Mutating a minibinder against an oxidoreductase

The target is an oxidoreductase, or possibly one domain of it. Its binding site is a mostly nonpolar surface of helices and loops, with a few charged residues.

Target sequence: MELPEDAILPLPPPFMFACGECAALLASLAEAIRRDEGCFYEQLAVARHIAAAHPEDIPPPHTSGCTRCPQYAGRSDIEDVWAEHRARDLFLHESVARLL

The starting design is a helical minibinder of 79 residues: EDMIEELEKVKTFREMMKLNKKVIKEVKRLLKKGDRRKAIKLYFHSLIKTMLFIIEEGVSEKDKEKGIKFLDEVRKLIN

Modelled complex:
Amino acid sequence: MELPEDAILPLPPPFMFACGECAALLASLAEAIRRDEGCFYEQLAVARHIAAAHPEDIPPPHTSGCTRCPQYAGRSDIEDVWAEHRARDLFLHESVARLL
Amino acid sequence: EDMIEELEKVKTFREMMKLNKKVIKEVKRLLKKGDRRKAIKLYFHSLIKTMLFIIEEGVSEKDKEKGIKFLDEVRKLIN
Repeated sequence: MELPEDAILPLPPPFMFACGECAALLASLAEAIRRDEGCFYEQLAVARHIAAAHPEDIPPPHTSGCTRCPQYAGRSDIEDVWAEHRARDLFLHESVARLL
Repeated sequence: EDMIEELEKVKTFREMMKLNKKVIKEVKRLLKKGDRRKAIKLYFHSLIKTMLFIIEEGVSEKDKEKGIKFLDEVRKLIN
């Protein structure tokens, strides 16, 4: 899913409402957002968990408007980084993160 | 930030659902003021609290659908 010019908030898919680790990591992210002191590591933790624990649920590569997917495609040494990038579609797109 | 403080005090799914109308009203108010950033923060906190209660309490599928519908309504106001 590509994020348009306006920020778009996703609704996390059902598996995230059933996974306690997803919820706990998102709770840490929410606290970081509330403190307004930066939340990059908390975002990364959520993306890494989804890529590692929920690989079947990772969104497909972006087809337009994304500069990262073409750079990652075909690079077997960074497949986990690519999965993490796509996992952000499920909870917090980069453009929305910039607003926070 | 009063609404986020109220969300922090919520201890159950039932209490969270009682705040639904208040959250929607506050999101609309923030958007009218052009404060989209605070509306997004409020959505995210509502999302996390609702997810945590759904998981922790093992709510019925009907209640889960109610929670997801509430979140979808808030999300669509902002998007």

The binder's helix 3 lies along the target helix bearing A23, L26, A27, A30 and I33, near the charged E31, R34 and D36. The binder's helix 4 meets target F17 and the loop from I8 to L11.

All structures and outcomes here are computed, not measured, and reflect how a structure prediction model rates each variant's interface. Each step mutates the template, meaning the best design so far.

1. Problem: What do F44→D and I48→M, both in helix 3, do to the starting design? Solution: They make it a far poorer predicted binder, and both are dropped. F44 originally rests against target L29, A30 and I33, and I48 against target L26, A27 and A30. The variant cannot be placed reliably, so its contacts are unknown. Burying a charge on this nonpolar surface is a plausible cause, but the mutations are not tested separately.

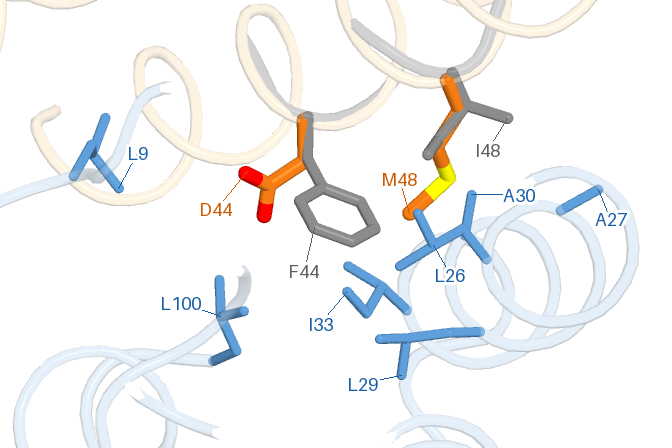
F44→D and I48→M, laid onto the earlier pose near target L26, A30 and I33, with old side chains gray, new ones orange and target residues blue. Throughout, dashed lines are the polar contacts of just the one model drawn; only those that persist from model to model count as bonds in the text.

2. Problem: How does I48→G in helix 3 fare alongside D72→E in helix 4? Solution: This is a far better predicted binder and becomes the template. Glycine gives up isoleucine's contacts and only grazes target A27, while position 72 stays against target L11. Elsewhere, binder I40 reaches target L100, binder F44 reaches target L9, and binder K41 forms a salt bridge with target D36. Less bulk may let helix 3 settle more closely, although this step alone cannot assign the credit.

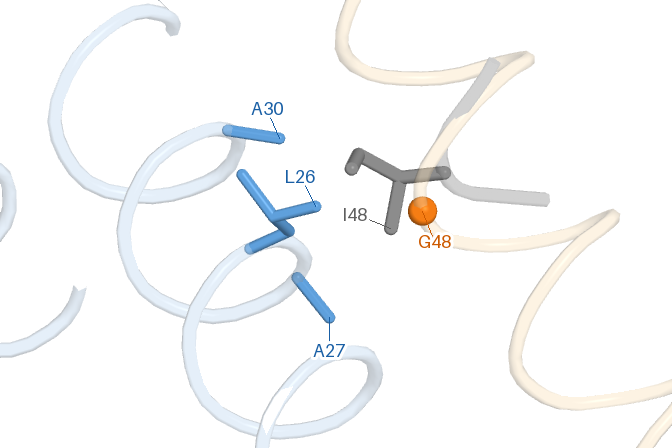
I48→G beside target L26, A27 and A30.

3. Problem: What follows from E8→D in helix 1 and N79→D at the binder's C-terminus? Solution: Predicted binding is about the same, and the template stays. Either acid at position 8 pairs with target R34. D79 still touches target I8 but loses asparagine's packing and backbone hydrogen bond with target L9, which suggests that this bond is dispensable.

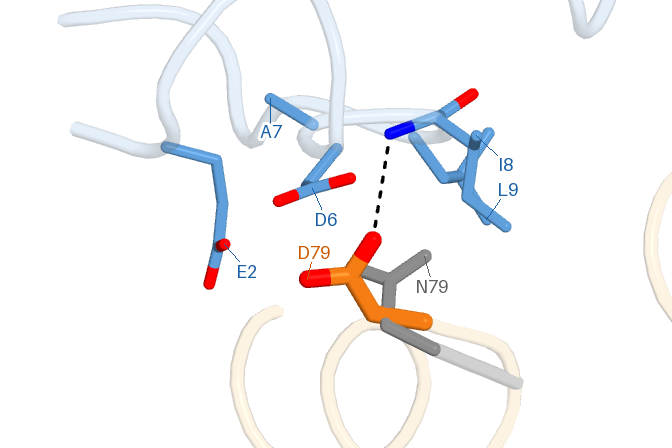
N79→D near target A7, I8 and L9.

4. Problem: What about N79→L by itself? Solution: The result is a poorer predicted binder, so N79 remains. Leucine cannot make asparagine's side-chain hydrogen bond and only skims target E5, D6 and L9. Binder R75 gains a salt bridge with target D6, while binder E72 leaves target L11. Since aspartate also loses the bond without evident cost, the trouble may be a nonpolar side chain at the chain's end.

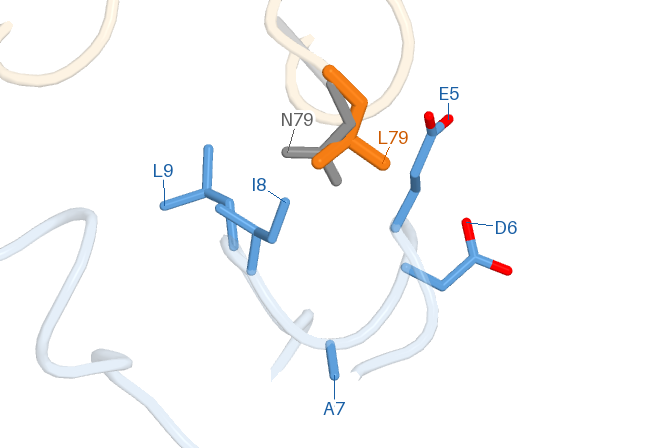
N79→L beside the target stretch from E5 to L9.

5. Problem: What does adding a hydroxyl through F44→Y do in helix 3? Solution: It gives a better predicted binder, which becomes the template. The ring loses target A30 but still lies against L9, I33 and L92, and it now hydrogen-bonds to the backbone of target F91. Tyrosine probably suits this spot because it fills a nonpolar space while satisfying a polar backbone group.

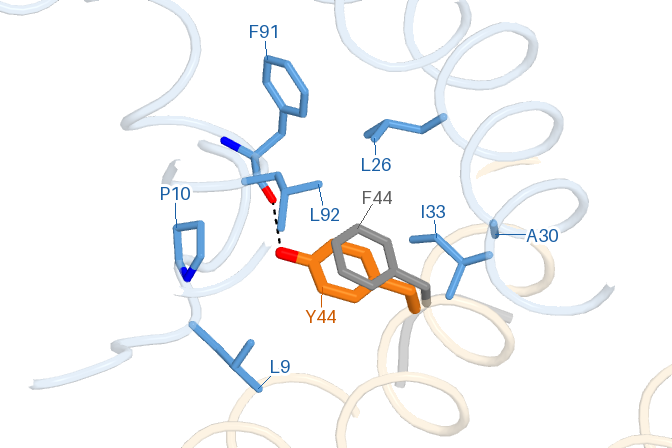
F44→Y among target L9, I33, F91 and L92.

6. Problem: What happens when E72→D restores the starting residue in helix 4? Solution: The variant is a comparable predicted binder, and the template keeps E72. Both acids lean on target L11, so their length seems to matter little. This points to I48→G as the likely source of the gain in step 2.

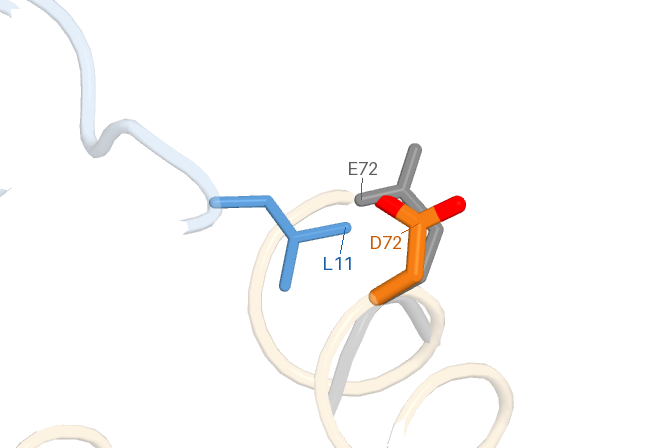
E72→D next to target L11.

7. Problem: How does the template respond to R36→E and R37→K, early in helix 3? Solution: It becomes a far poorer predicted binder, so both arginines stay. Binder R36 hydrogen-bonds to the backbone of target A7, while binder R37 pairs with target D36 and bonds to the backbone of target L99. Neither replacement holds a lasting contact, and binder I4, M51 and L52 lose some packing too. Arginine's reach and hydrogen bonding may matter, but the loss cannot be divided between the two positions.

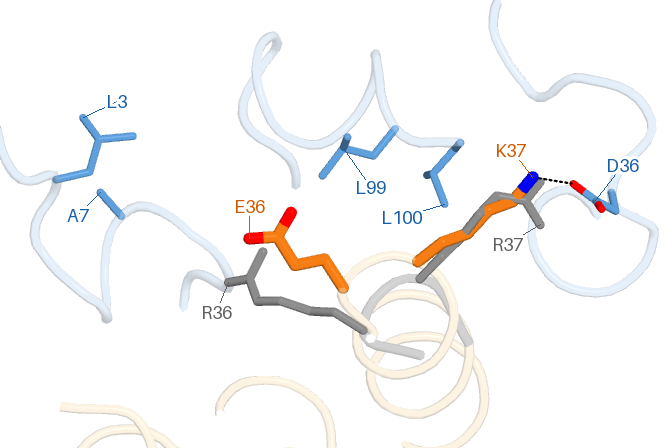
R36→E and R37→K near target A7, D36, L99 and L100.

8. Problem: What comes of E8→R in helix 1 with K41→G in helix 3? Solution: The pair yields a far poorer predicted binder and is discarded. Position 8 swaps partners, now attracting target E31 while sitting near the like-charged R34. Glycine loses lysine's salt bridge with target D36 and most of its contact with target I33, and binder R37 lets go of target L99. Removing the lysine looks costly, though the charge reversal may contribute.

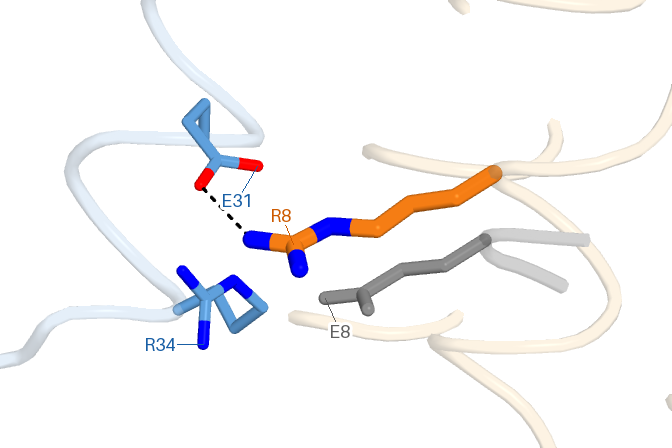
E8→R with target E31 and R34.

9. Problem: Where does K64→V in helix 4 leave the design? Solution: It is neither a better nor a poorer predicted binder, and K64 is retained. Lysine only brushes target P14, F17 and A18, and valine makes no consistent contact, so there is apparently little to lose.

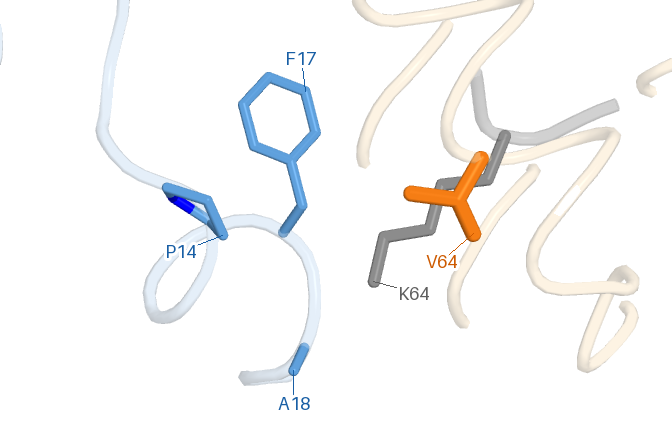
K64→V near target P14, F17 and A18.

10. Problem: What is the effect of Y44→R and M51→W, both in helix 3? Solution: A far poorer predicted binder results, and the template stands. Arginine abandons tyrosine's place among target L9, I33 and L92 for target A7. Tryptophan keeps target F17 and L26 but trades M16 and A23 for P12, L29 and A30. The whole binder shifts, perhaps because the earlier pose cannot accommodate the new charge, the added bulk or both.

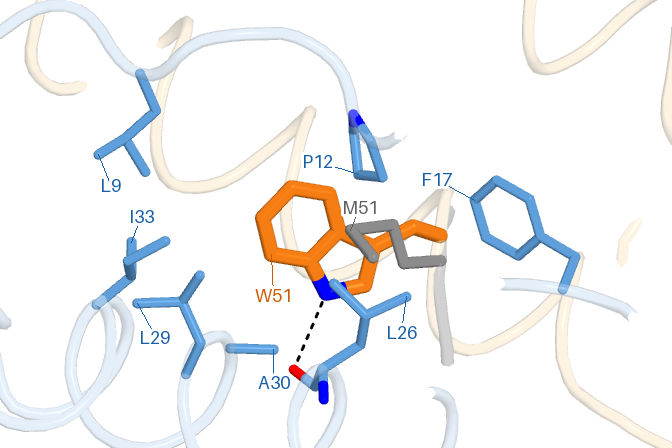
M51→W, with the old binder laid onto the new pose, near target P12, F17, L26 and L29.

11. Problem: How do M51→Y in helix 3 and R75→L in helix 4 fare? Solution: They produce a far poorer predicted binder, and neither is kept. Tyrosine preserves most of methionine's contacts, exchanging target M16 for P12. Leucine loses arginine's hydrogen bond to the backbone of target L9 and scarcely reaches L9, P10 and L11. Binder R37 and I40 also lose target L99 and V96, respectively. A looser hold on the loop could explain this, as could crowding by the ring.

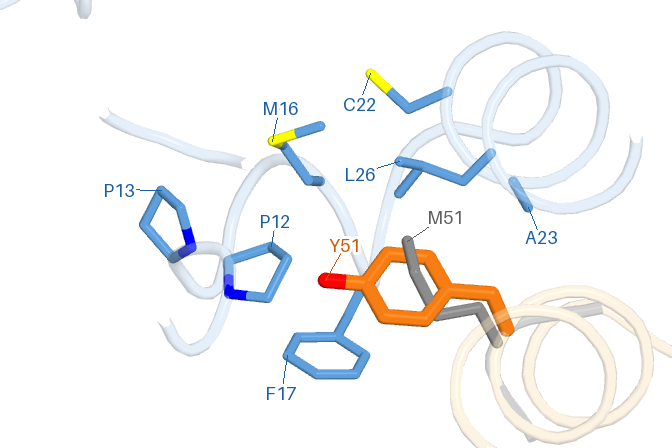
M51→Y among target P12, M16, F17, A23 and L26.

12. Problem: What happens with H45→I in helix 3 plus E72→D in helix 4? Solution: The variant is a better predicted binder, and both mutations enter the template. Histidine only skirts target A30, E31 and R34, whereas isoleucine settles against R34, presumably along its nonpolar stem. D72 still meets target L11. Binder K64 gains target F17, and binder I55 takes over target A23 from binder L52. Because E72→D alone is neutral in step 6, H45→I probably supplies the gain.

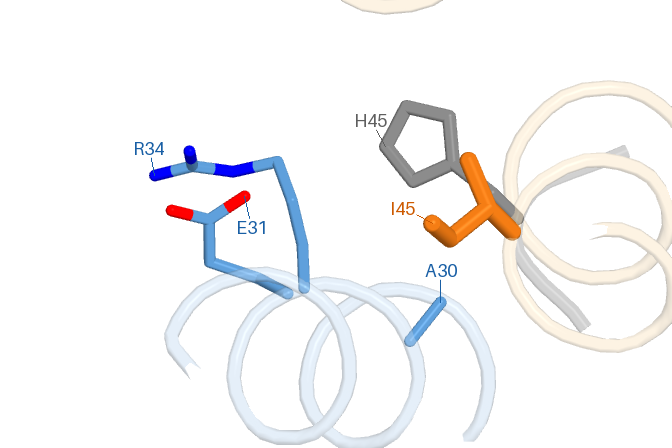
H45→I beside target A30, E31 and R34.

13. Problem: What does a longer terminal amide, N79→Q, do? Solution: Predicted binding holds roughly level, so N79 stays. Glutamine loses some packing with target L9 but keeps the bond to its backbone and the contact with target I8. This fits a preference for polar residues here.

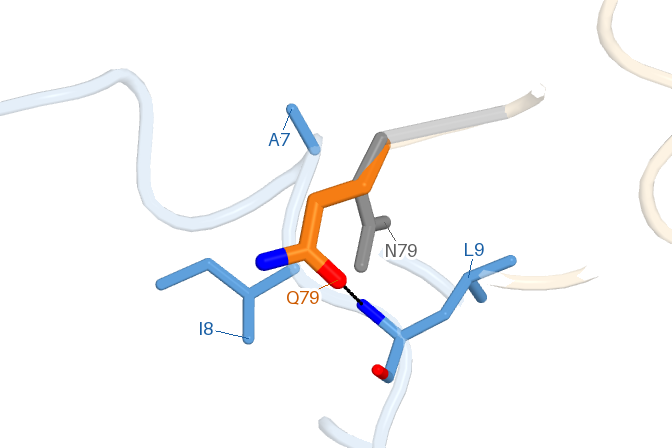
N79→Q alongside target A7, I8 and L9.

14. Problem: How does I55→W, late in helix 3, compare with the template? Solution: It is a similar predicted binder and is not adopted. Tryptophan covers target A18, C19 and G20 as isoleucine does, but misses A23. Binder M51 gains target P12, while binder R36 and K64 lose target A7 and F17, respectively. There seems to be room for a large ring, but no net reward.

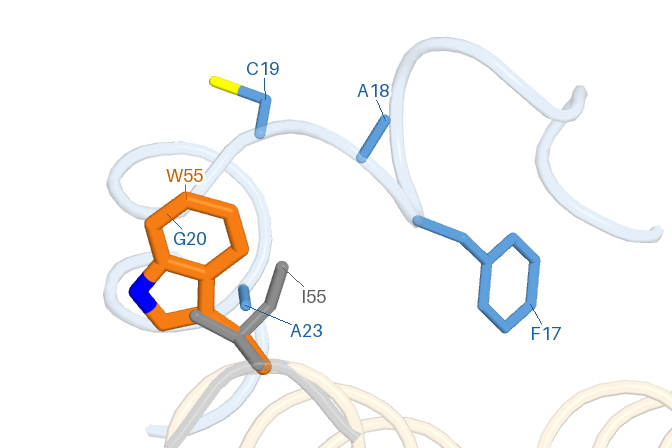
I55→W near target A18, C19, G20 and A23.

15. Problem: What results from K41→V and Y44→V in helix 3? Solution: The design is a far poorer predicted binder, and the template is unchanged. Both valines touch target I33, but lysine's salt bridge with target D36 disappears, as do tyrosine's contacts with target L9, F91 and L92. Valine is probably too short for these roles and lacks the polar groups, though neither mutation is isolated.

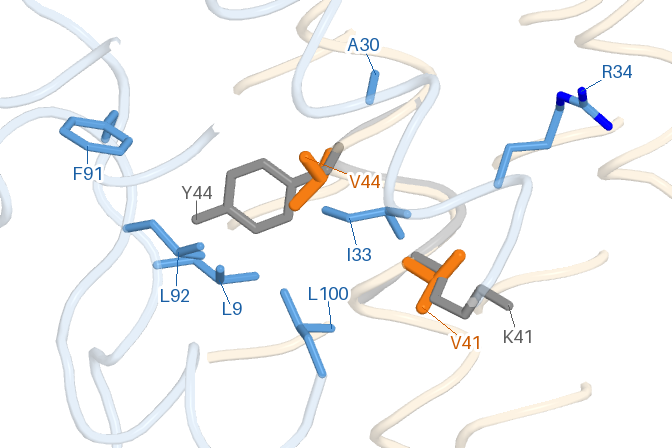
K41→V and Y44→V among target L9, I33, F91 and L92.

16. Problem: What do I40→R and L52→F do in helix 3? Solution: Together they give a far poorer predicted binder and are set aside. I40 nestles among target L9, V96 and L100, whereas arginine lies along target L9 and L11 and bonds to the L9 backbone. Phenylalanine loses leucine's contact with target A27 and finds no stable substitute. The binder shifts, plausibly because a charge fits badly in the nonpolar cluster, although F52 may share responsibility.

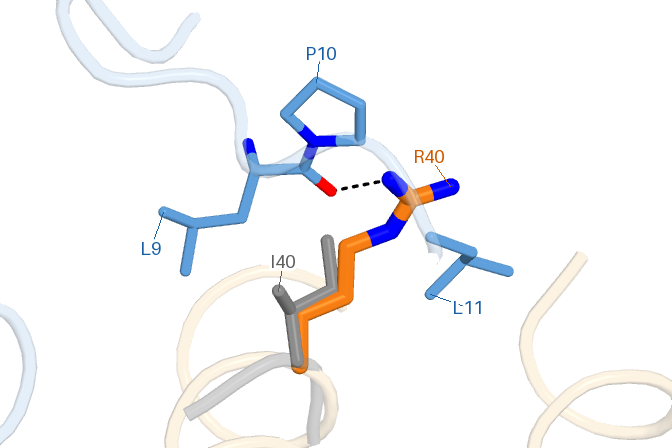
I40→R, with the old binder laid onto the new pose, beside target L9, P10 and L11.

17. Problem: How does I78→R near the end of helix 4 turn out? Solution: This single mutation makes a far poorer predicted binder, so I78 stays. Isoleucine presses against target L9, while arginine turns to target E5. Binder Y44 also loses target L9, and binder K41 loses its salt bridge with target D36. Nonpolar cover for target L9 appears to support the wider interface.

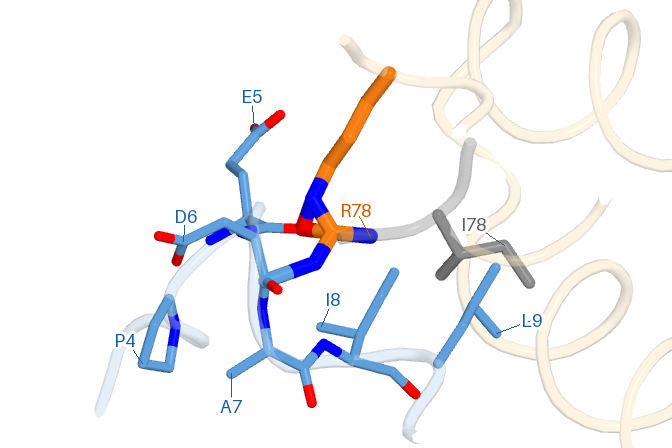
I78→R, with the old binder laid onto the new pose, near target E5, I8 and L9.

18. Problem: What follows from combining R37→D in helix 3 with the terminal N79→L? Solution: The combination is a poorer predicted binder and is not kept. Aspartate loses arginine's links to target D36, L99 and L100, possibly through repulsion by target D36. Leucine only grazes target I8 and L9, and binder I40 loses target L9 and L100. N79→L is already unfavorable alone in step 4, so the cost of R37→D remains uncertain.

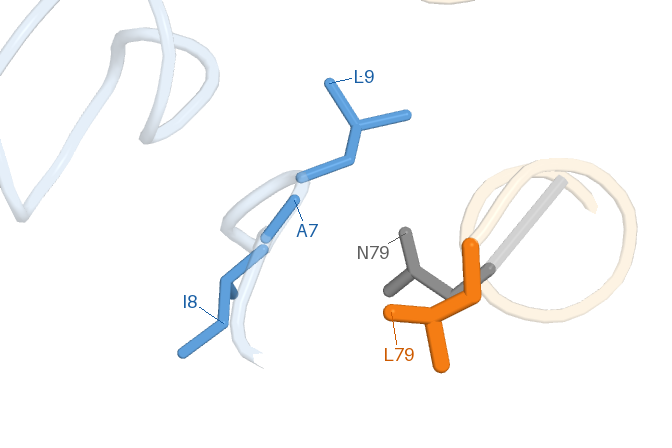
N79→L next to target A7, I8 and L9.

The best design is the template from step 12, a far better predicted binder than the start. It carries F44→Y, H45→I and I48→G, with position 72 back at its original aspartate.

Final sequence: EDMIEELEKVKTFREMMKLNKKVIKEVKRLLKKGDRRKAIKLYYISLGKTMLFIIEEGVSEKDKEKGIKFLDEVRKLIN

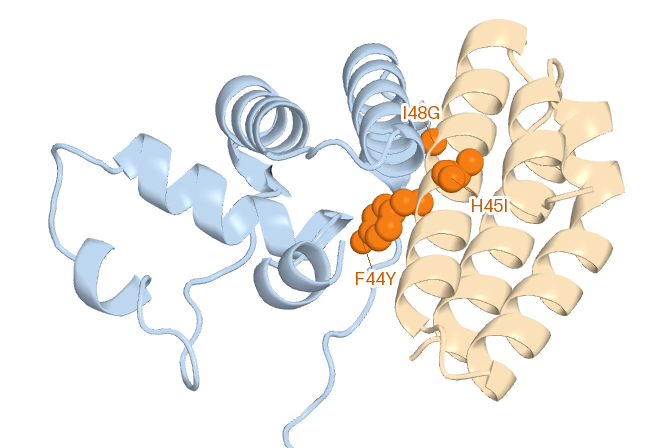
The final complex, with the target pale blue, the binder pale orange and the side chains that differ from the start shown as orange spheres.

Against this target, the predictions favor a binder that surrounds target L9 with I40, Y43, Y44 and I78, and target F17 with nonpolar M51, I54, I68 and L71. In helix 3, they favor tyrosine at 44 for its ring and hydrogen bond, and probably isoleucine at 45 and minimal bulk at 48. Long, positive binder residues supply polar links: R37 and K41 pair with target D36, while R36, R37 and R75 bond to the target's backbone. Their support comes only from paired mutations.

The binder tolerates either acid at 8 and 72, tryptophan at 55, valine at 64 and several polar residues at 79. The predictions most directly disfavor arginine at 78 and leucine at 79. With less certainty about each mutation's share, they also disfavor charge at 40 or 44, short side chains at 41 or 44, and large rings at 51.